Researcher: The target is a carbonic anhydrase from the Parcubacteria group.

Target sequence: MSDQSSHNSQVLVLMCMDFRFHEQVVEQLKLRGIKTFDLKADAGAVKYLISSEKPAVRDWILENIEIARRLHHINAVILINHLDCGAYGGSASFQSKSEELKFHTEQLKQAKMIVGASFPDLKVGIMFAWLEDGQVTLKEL

Starting binder: QWLLSEEEMFKLFKYLMKEEFGIKDVTREEFMDFLDYLKKNMPPDDPNFIKRFKELLKEWVAARQ

The predicted pose of the binder on its target:
């Protein structure tokens, strides 16, 4: 089973820059079998993919996916938002954790459509992360 | 002003037509007809533009069957 397929990046992962999540999200992706991936960690993760607020940021995210597709031969993109994201105003901006989860789920679904439309040959996955007592939980949506 | 350019909207139209309806060979004329429908039914600053785009597309397709 030793062949050059082990050198291909399988996935580009887009997540937030929030330091509380980096190590454990990477660890949990590896446990799911996603061992080689490009990482793009931007403030707000998918926020600017689906917002007109910062069009240059949206363009740059899409360009990074294209670079990874062309140069690293990814076959998938994983989009990850997290609870208590400062770019969305943190958890204090929501009435409850349930409302915050619902909001991020809709953000991720919309981002999935944008990325899928821009890169129809790529699979697009969406995940949500939260932190309780120092432990990150990563859930597929 | 719209979240997506006309070309980005065309890509989304093609993507959703394939994903939701299995329709692979759409024309730009069909897209322009849908775009006219979309513009009559959604403001350009709708905060749920992508979700509404998909909802309006489903309505538009259903009306044409």
């Amino acid at each position: 089973m030793s062949d050059q397929s082990s050198h291909n990046s399988q996935v580009l992962v887009l997540m937030c820059m929030d330091f509380r999540f980096h190590e454990q999200v990477v660890e949990q992706l590896k446990l799911r079998g996603i061992k080689t991936f490009d990482l793009k960690a931007d403030a707000g993760a998918v926020k600017y993919l689906i917002s007109s607020e910062k069009p240059a940021v949206r363009d740059w995210i899409l360009e990074n996916i294209e670079i990874a597709r062309r140069l690293h031969h990814i076959n998938a993109v994983i989009l990850i938002n997290h609870l208590d994201c400062g770019a969305y105003g943190g958890s204090a901006s929501f009435q409850s954790k349930s409302e915050e989860l619902k909001f991020h789920t809709e953000q991720l679904k919309q981002a999935k459509m944008i990325v899928g439309a821009s890169f129809p040959d790529l699979k697009v996955g969406i995940m949500f992360a939260w932190l309780e007592d120092g432990q990150v939980t990563l859930k597929e949506l | 002003q719209w979240l997506l350019s006309e070309e980005e909207m065309f890509k989304l139209f093609k993507y959703l037509m394939k994903e939701e309806f299995g329709i692979k060979d759409v024309t730009r004329e069909e897209f322009m007809d849908f775009l006219d429908y979309l513009k009559k039914n959604m403001p350009p600053d709708d905060p749920n533009f992508i979700k509404r785009f998909k909802e309006l597309l489903k309505e538009w397709v259903a009306a044409r069957q």

Modeller: All structures and outcomes here come from computation, with nothing measured by experiment.

Researcher: What does Leu4→Tyr do in the binder?

Modeller: It is predicted to be deleterious. The loop leucine rests against the target's Ile114. Tyrosine keeps that contact and adds packing and a hydrogen bond with the target's Arg58, but the binder's Leu3 loses the target's Ile50 and Ser51. The larger ring may displace its neighbour.

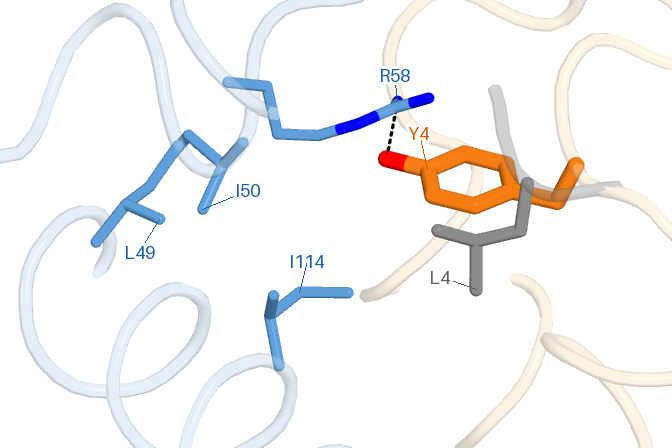
Leu4→Tyr near the target's Ile50, Arg58 and Ile114, with the old side chain gray, the new one orange and target residues blue. Throughout, dashed lines are the polar contacts of just the one model drawn; the description keeps to bonds found in a majority of the models.

Researcher: And Tyr15→Arg, in the binder's first helix?

Modeller: That variant is far inferior by the score. Tyr15 lies across the target's Met113, Gly116 and Ala117, and with arginine no reliable complex is predicted. A flexible, charged side chain is probably a poor cover for that nonpolar surface.

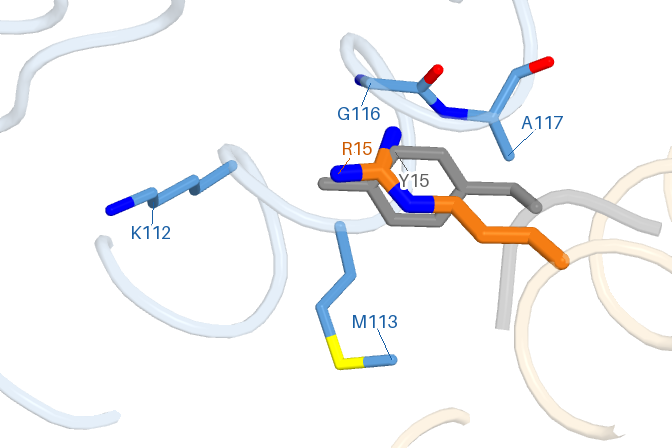
Tyr15→Arg beside the target's Met113, Gly116 and Ala117.

Researcher: What about Leu4→Phe?

Modeller: It is inferior to the starting design by the score. Phenylalanine touches the target's Arg58 and Ile114, while the binder's Leu3 again lets go of the target's Ile50 and Ser51. Both rings have this effect, which points to their bulk more than to tyrosine's hydroxyl.

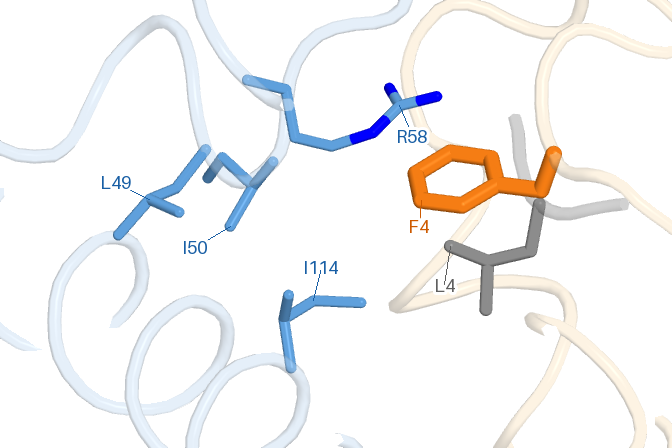
Leu4→Phe with the target's Ile50, Arg58 and Ile114.

Researcher: How does Ile50→Tyr fare in the binder's third helix?

Modeller: The swap is predicted to be deleterious. The binder's isoleucine meets the target's Gln110, Met113 and Ile114, and tyrosine trades Met113 for the target's own Ile50. Meanwhile the binder's Leu3 loses the target's Ile50 and Ser51, and Leu4 loses Ile114. The ring seems to crowd out that loop.

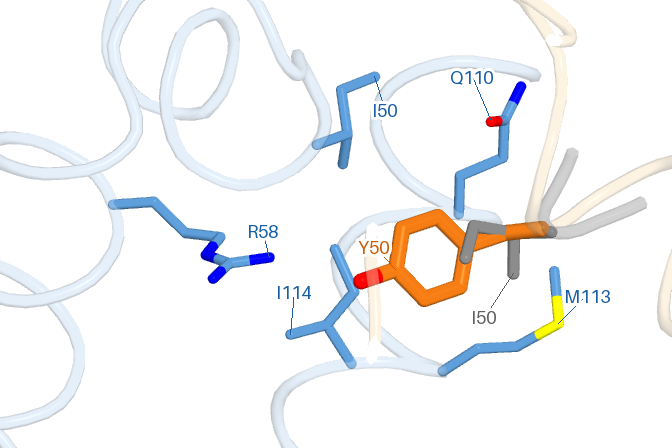
The binder's Ile50→Tyr among the target's Ile50, Gln110, Met113 and Ile114.

Researcher: What happens with Leu4→Arg?

Modeller: By the score it is much inferior. Leucine's contact with the target's Ile114 gives way to an uncertain placement of the binder. A positive charge may be unwelcome beside that hydrophobic residue and close to the target's Arg58.

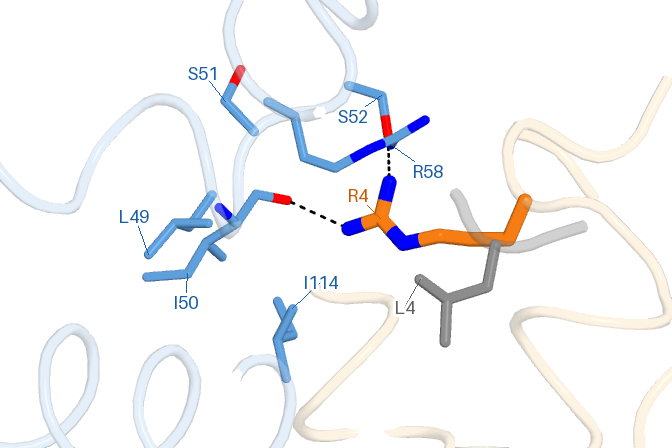
Leu4→Arg near the target's Ile50, Arg58 and Ile114.

Researcher: And Lys11→Phe, in the first helix?

Modeller: That is predicted to be strongly deleterious. Lys11 leans on the target's Ala117, presumably through its carbon chain, and the variant has no dependable docked arrangement. A rigid ring may not fit there, though that contact does little to explain so large a loss.

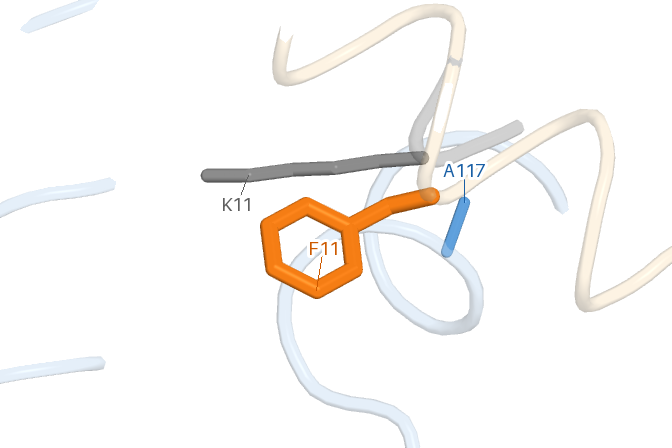
Lys11→Phe next to the target's Ala117.

Researcher: What does Leu3→Phe do in the binder's loop?

Modeller: It is predicted to be beneficial. Phenylalanine keeps leucine's contacts with the target's Ile50, Ser51 and Ser52, and adds both packing and a backbone hydrogen bond with Arg58. The binder's Ile50 also reaches the target's Ile50. A broad ring appears to fill this site more fully, and the variant becomes the best design so far.

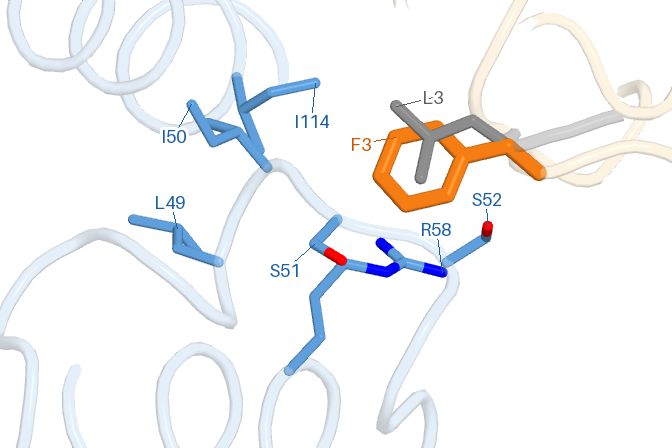
Leu3→Phe with the target's Ile50, Ser51, Ser52 and Arg58.

Researcher: With Phe3 in place, how does Leu4→Gly compare?

Modeller: It is inferior by the score. Glycine gives up the target's Ile114 and only grazes Arg58. The binder's Phe3 picks up Ile114, but its Ile50 loses the target's Ile50 and Met113. Removing the side chain probably leaves a gap and loosens the loop.

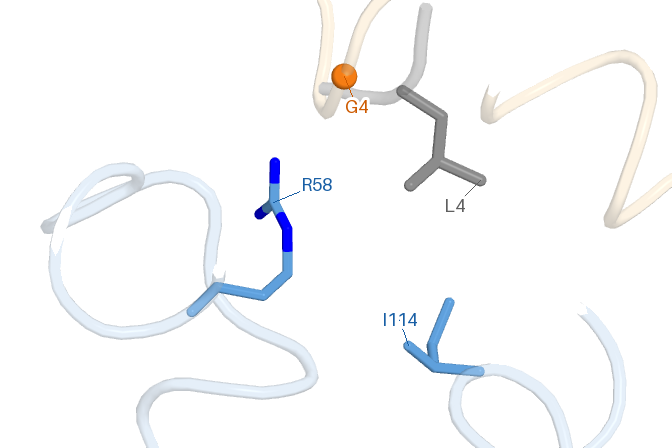
Leu4→Gly near the target's Arg58 and Ile114.

Researcher: What about Leu16→Phe, in the first helix?

Modeller: The prediction is strongly deleterious. Like leucine, phenylalanine touches the target's Met113, but the binder's Leu12 and Lys54 both lose that residue. Side chains from separate helices share this methionine, and enlarging one may push the others away.

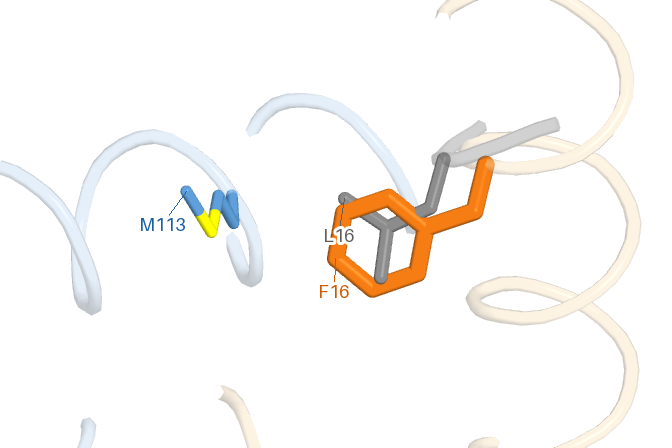
Leu16→Phe against the target's Met113.

Researcher: And Phe3→Ser?

Modeller: That variant is inferior to the best design so far by the score. Serine retains the backbone hydrogen bond to the target's Arg58 but none of the ring's packing. Elsewhere, the binder's Asn48 gains a hydrogen bond to the target's Gln110, and its Lys51 meets Glu106 and Gln110. These apparently cannot make up for the ring.

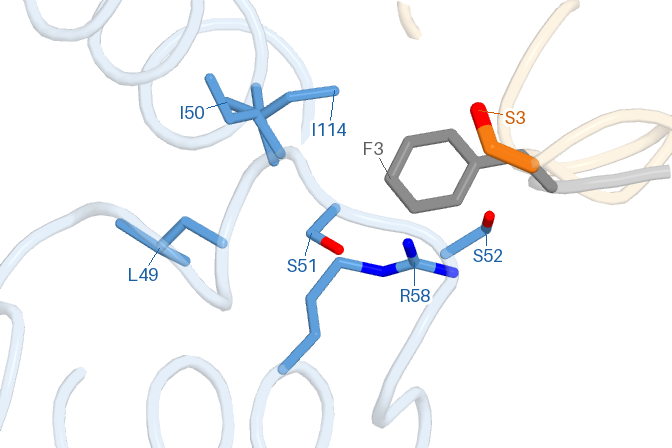
Phe3→Ser with the target's Ile50, Ser51, Ser52 and Arg58.

Researcher: How does Leu4→Glu do?

Modeller: It is predicted to be highly deleterious. Where leucine covers the target's Ile114, glutamate leaves the binder without a convincing position. The target's Arg58 offers an opposite charge nearby, but burying a carboxylate against isoleucine probably costs more than such a pairing could return.

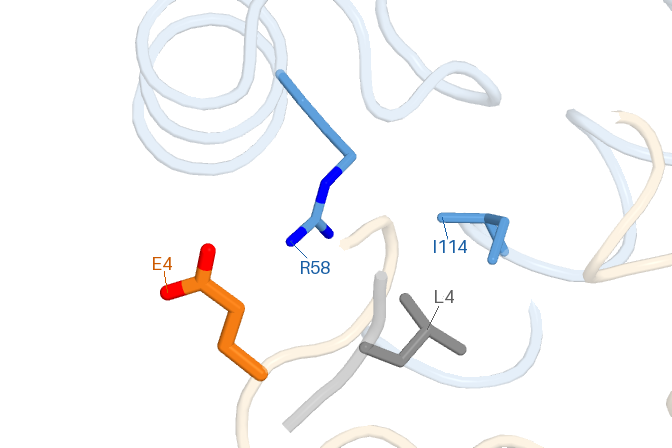
Leu4→Glu laid onto the earlier design's pose, with the target's Arg58 and Ile114.

Researcher: What comes of Ile50→Pro in the binder?

Modeller: The variant is superior by the score. Proline keeps the target's Gln110 and Ile114 while giving up its Ile50 and Met113. The binder's Asn48 now hydrogen-bonds to Gln110, and its Lys51 adds packing and a backbone hydrogen bond there. Proline often suits the start of a helix, and its compact ring may let this one settle closer, where tyrosine seems too bulky. Pro50 joins Phe3 in the best design so far.

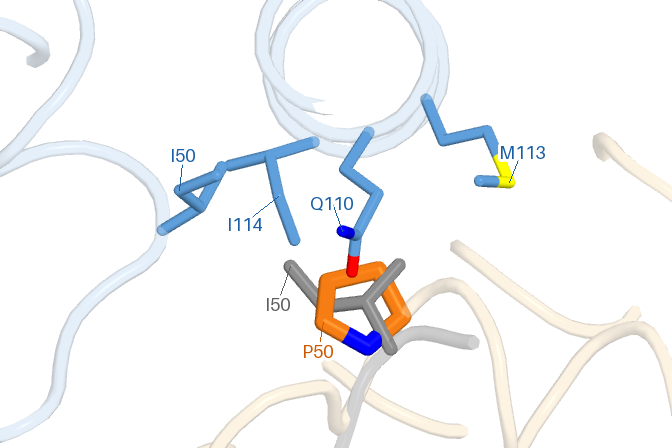
The binder's Ile50→Pro among the target's Ile50, Gln110, Met113 and Ile114.

Researcher: What about Tyr15→Val on that design?

Modeller: It is predicted to be very deleterious. Tyrosine spans the target's Met113, Gly116 and Ala117, whereas valine yields no trustworthy complex. Being nonpolar is apparently not enough: valine is short, is less comfortable in a helix and lacks the ring's flat face.

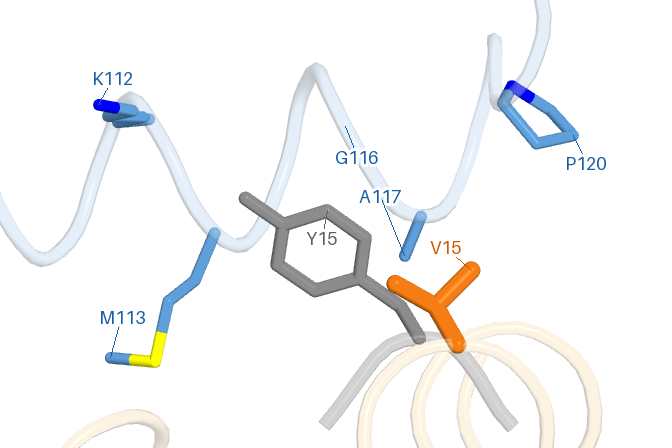
Tyr15→Val near the target's Met113, Gly116 and Ala117.

Researcher: And Leu12→Thr, in the same helix?

Modeller: The score puts it down as far inferior. Leu12 bridges the target's Met113 and Ala117, and with threonine the binder's placement becomes doubtful. A shorter side chain bearing a hydroxyl would probably leave this hydrophobic patch poorly filled.

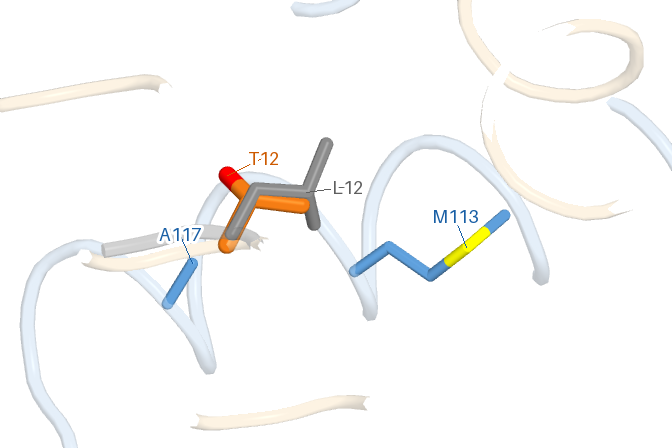
Leu12→Thr laid onto the earlier design's pose, with the target's Met113 and Ala117.

Researcher: What does Lys54→Leu do in the third helix?

Modeller: This swap is predicted to be beneficial. Both side chains touch the target's Met113, so the contacts alone do not explain the gain. Leucine plausibly gives methionine a better hydrophobic partner, with no charge to bury. It is carried forward with Phe3 and Pro50.

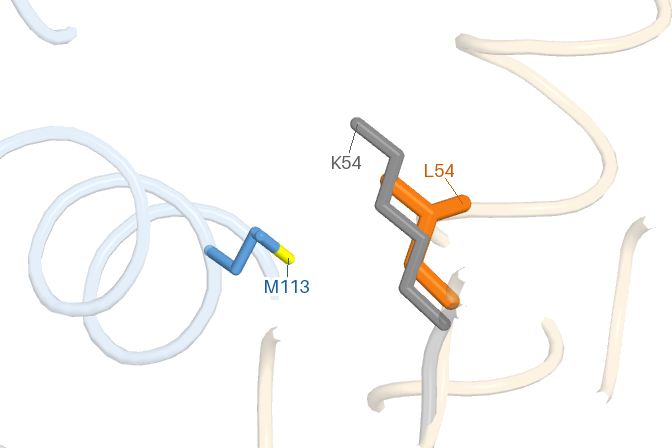
Lys54→Leu against the target's Met113.

Researcher: How does Tyr15→Lys compare with that design?

Modeller: It is far inferior by the score. Tyr15 now covers the target's Gly116 and Ala117, and lysine gives no well-defined complex. Taken with arginine and valine, this suggests that these small target residues leave a flat surface best matched by a ring.

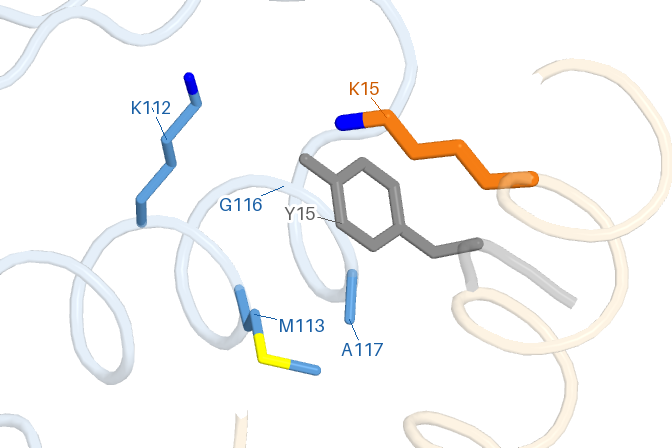
Tyr15→Lys beside the target's Met113, Gly116 and Ala117.

Researcher: What about Leu4→Glu, now that Pro50 and Leu54 are present?

Modeller: Again it is predicted to be strongly deleterious. Leucine still rests on the target's Ile114, and glutamate still leaves the docking unresolved. The changes in the third helix do not seem to make a charge here any more tolerable.

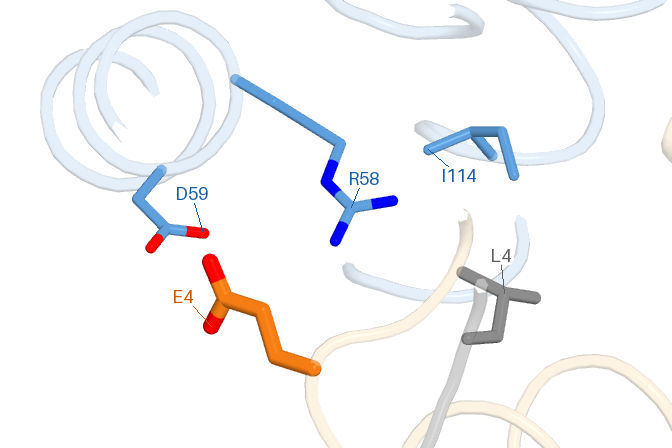
Leu4→Glu laid onto the earlier design's pose, with the target's Arg58, Asp59 and Ile114.

Researcher: And Leu4→Tyr on the same design?

Modeller: By the score it is greatly inferior. Tyrosine keeps the target's Ile114, reaches Arg58 and hydrogen-bonds to the backbone of the target's Ile50. However, the binder's Phe3 loses that Ile50, and its Glu8 comes near the target's Asp59, a like charge. As before, a ring here seems to disturb position 3.

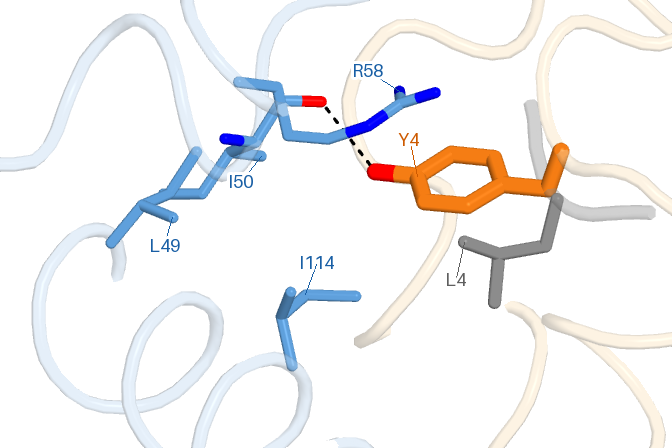
Leu4→Tyr with the target's Leu49, Ile50, Arg58 and Ile114.

Researcher: Which design is best overall?

Modeller: The one carrying Leu3→Phe/Ile50→Pro/Lys54→Leu. It is far superior to the start by the score, and its interface is predicted with confidence.

Final binder: QWFLSEEEMFKLFKYLMKEEFGIKDVTREEFMDFLDYLKKNMPPDDPNFPKRFLELLKEWVAARQ

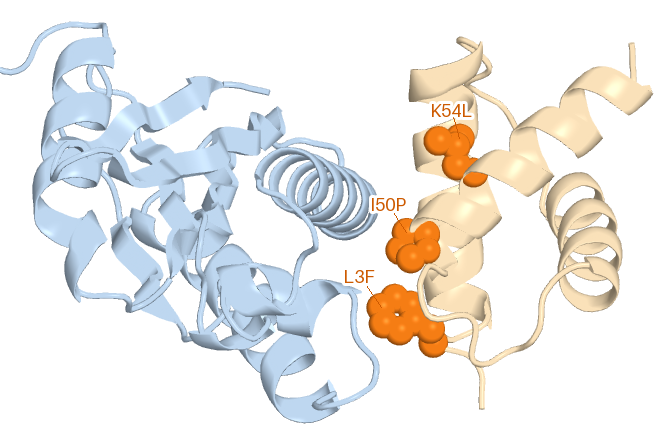
The whole final complex, with the target pale blue, the binder pale orange and side chains that differ from the start as orange spheres.

Researcher: What does this target want from a binder?

Modeller: The predictions favor closely fitted, mostly nonpolar side chains. In the binder's loop, that means an aromatic ring at position 3, against the target's Ile50, Ser51, Ser52, Arg58 and Ile114, and leucine at position 4 on Ile114. They favor leucines at binder positions 12, 16 and 54 around the target's Met113, with Tyr15 over its Gly116 and Ala117. At the start of the third helix they favor a compact Pro50, with the binder's Asn48 and Lys51 hydrogen-bonding to the target's Gln110.

They disfavor the rings tried at binder positions 4, 11, 16 and 50, charges at 4 and 15, and the small replacements tried at 3, 4, 12 and 15. In these models, a new hydrogen bond does not pay off when the surrounding nonpolar packing is lost.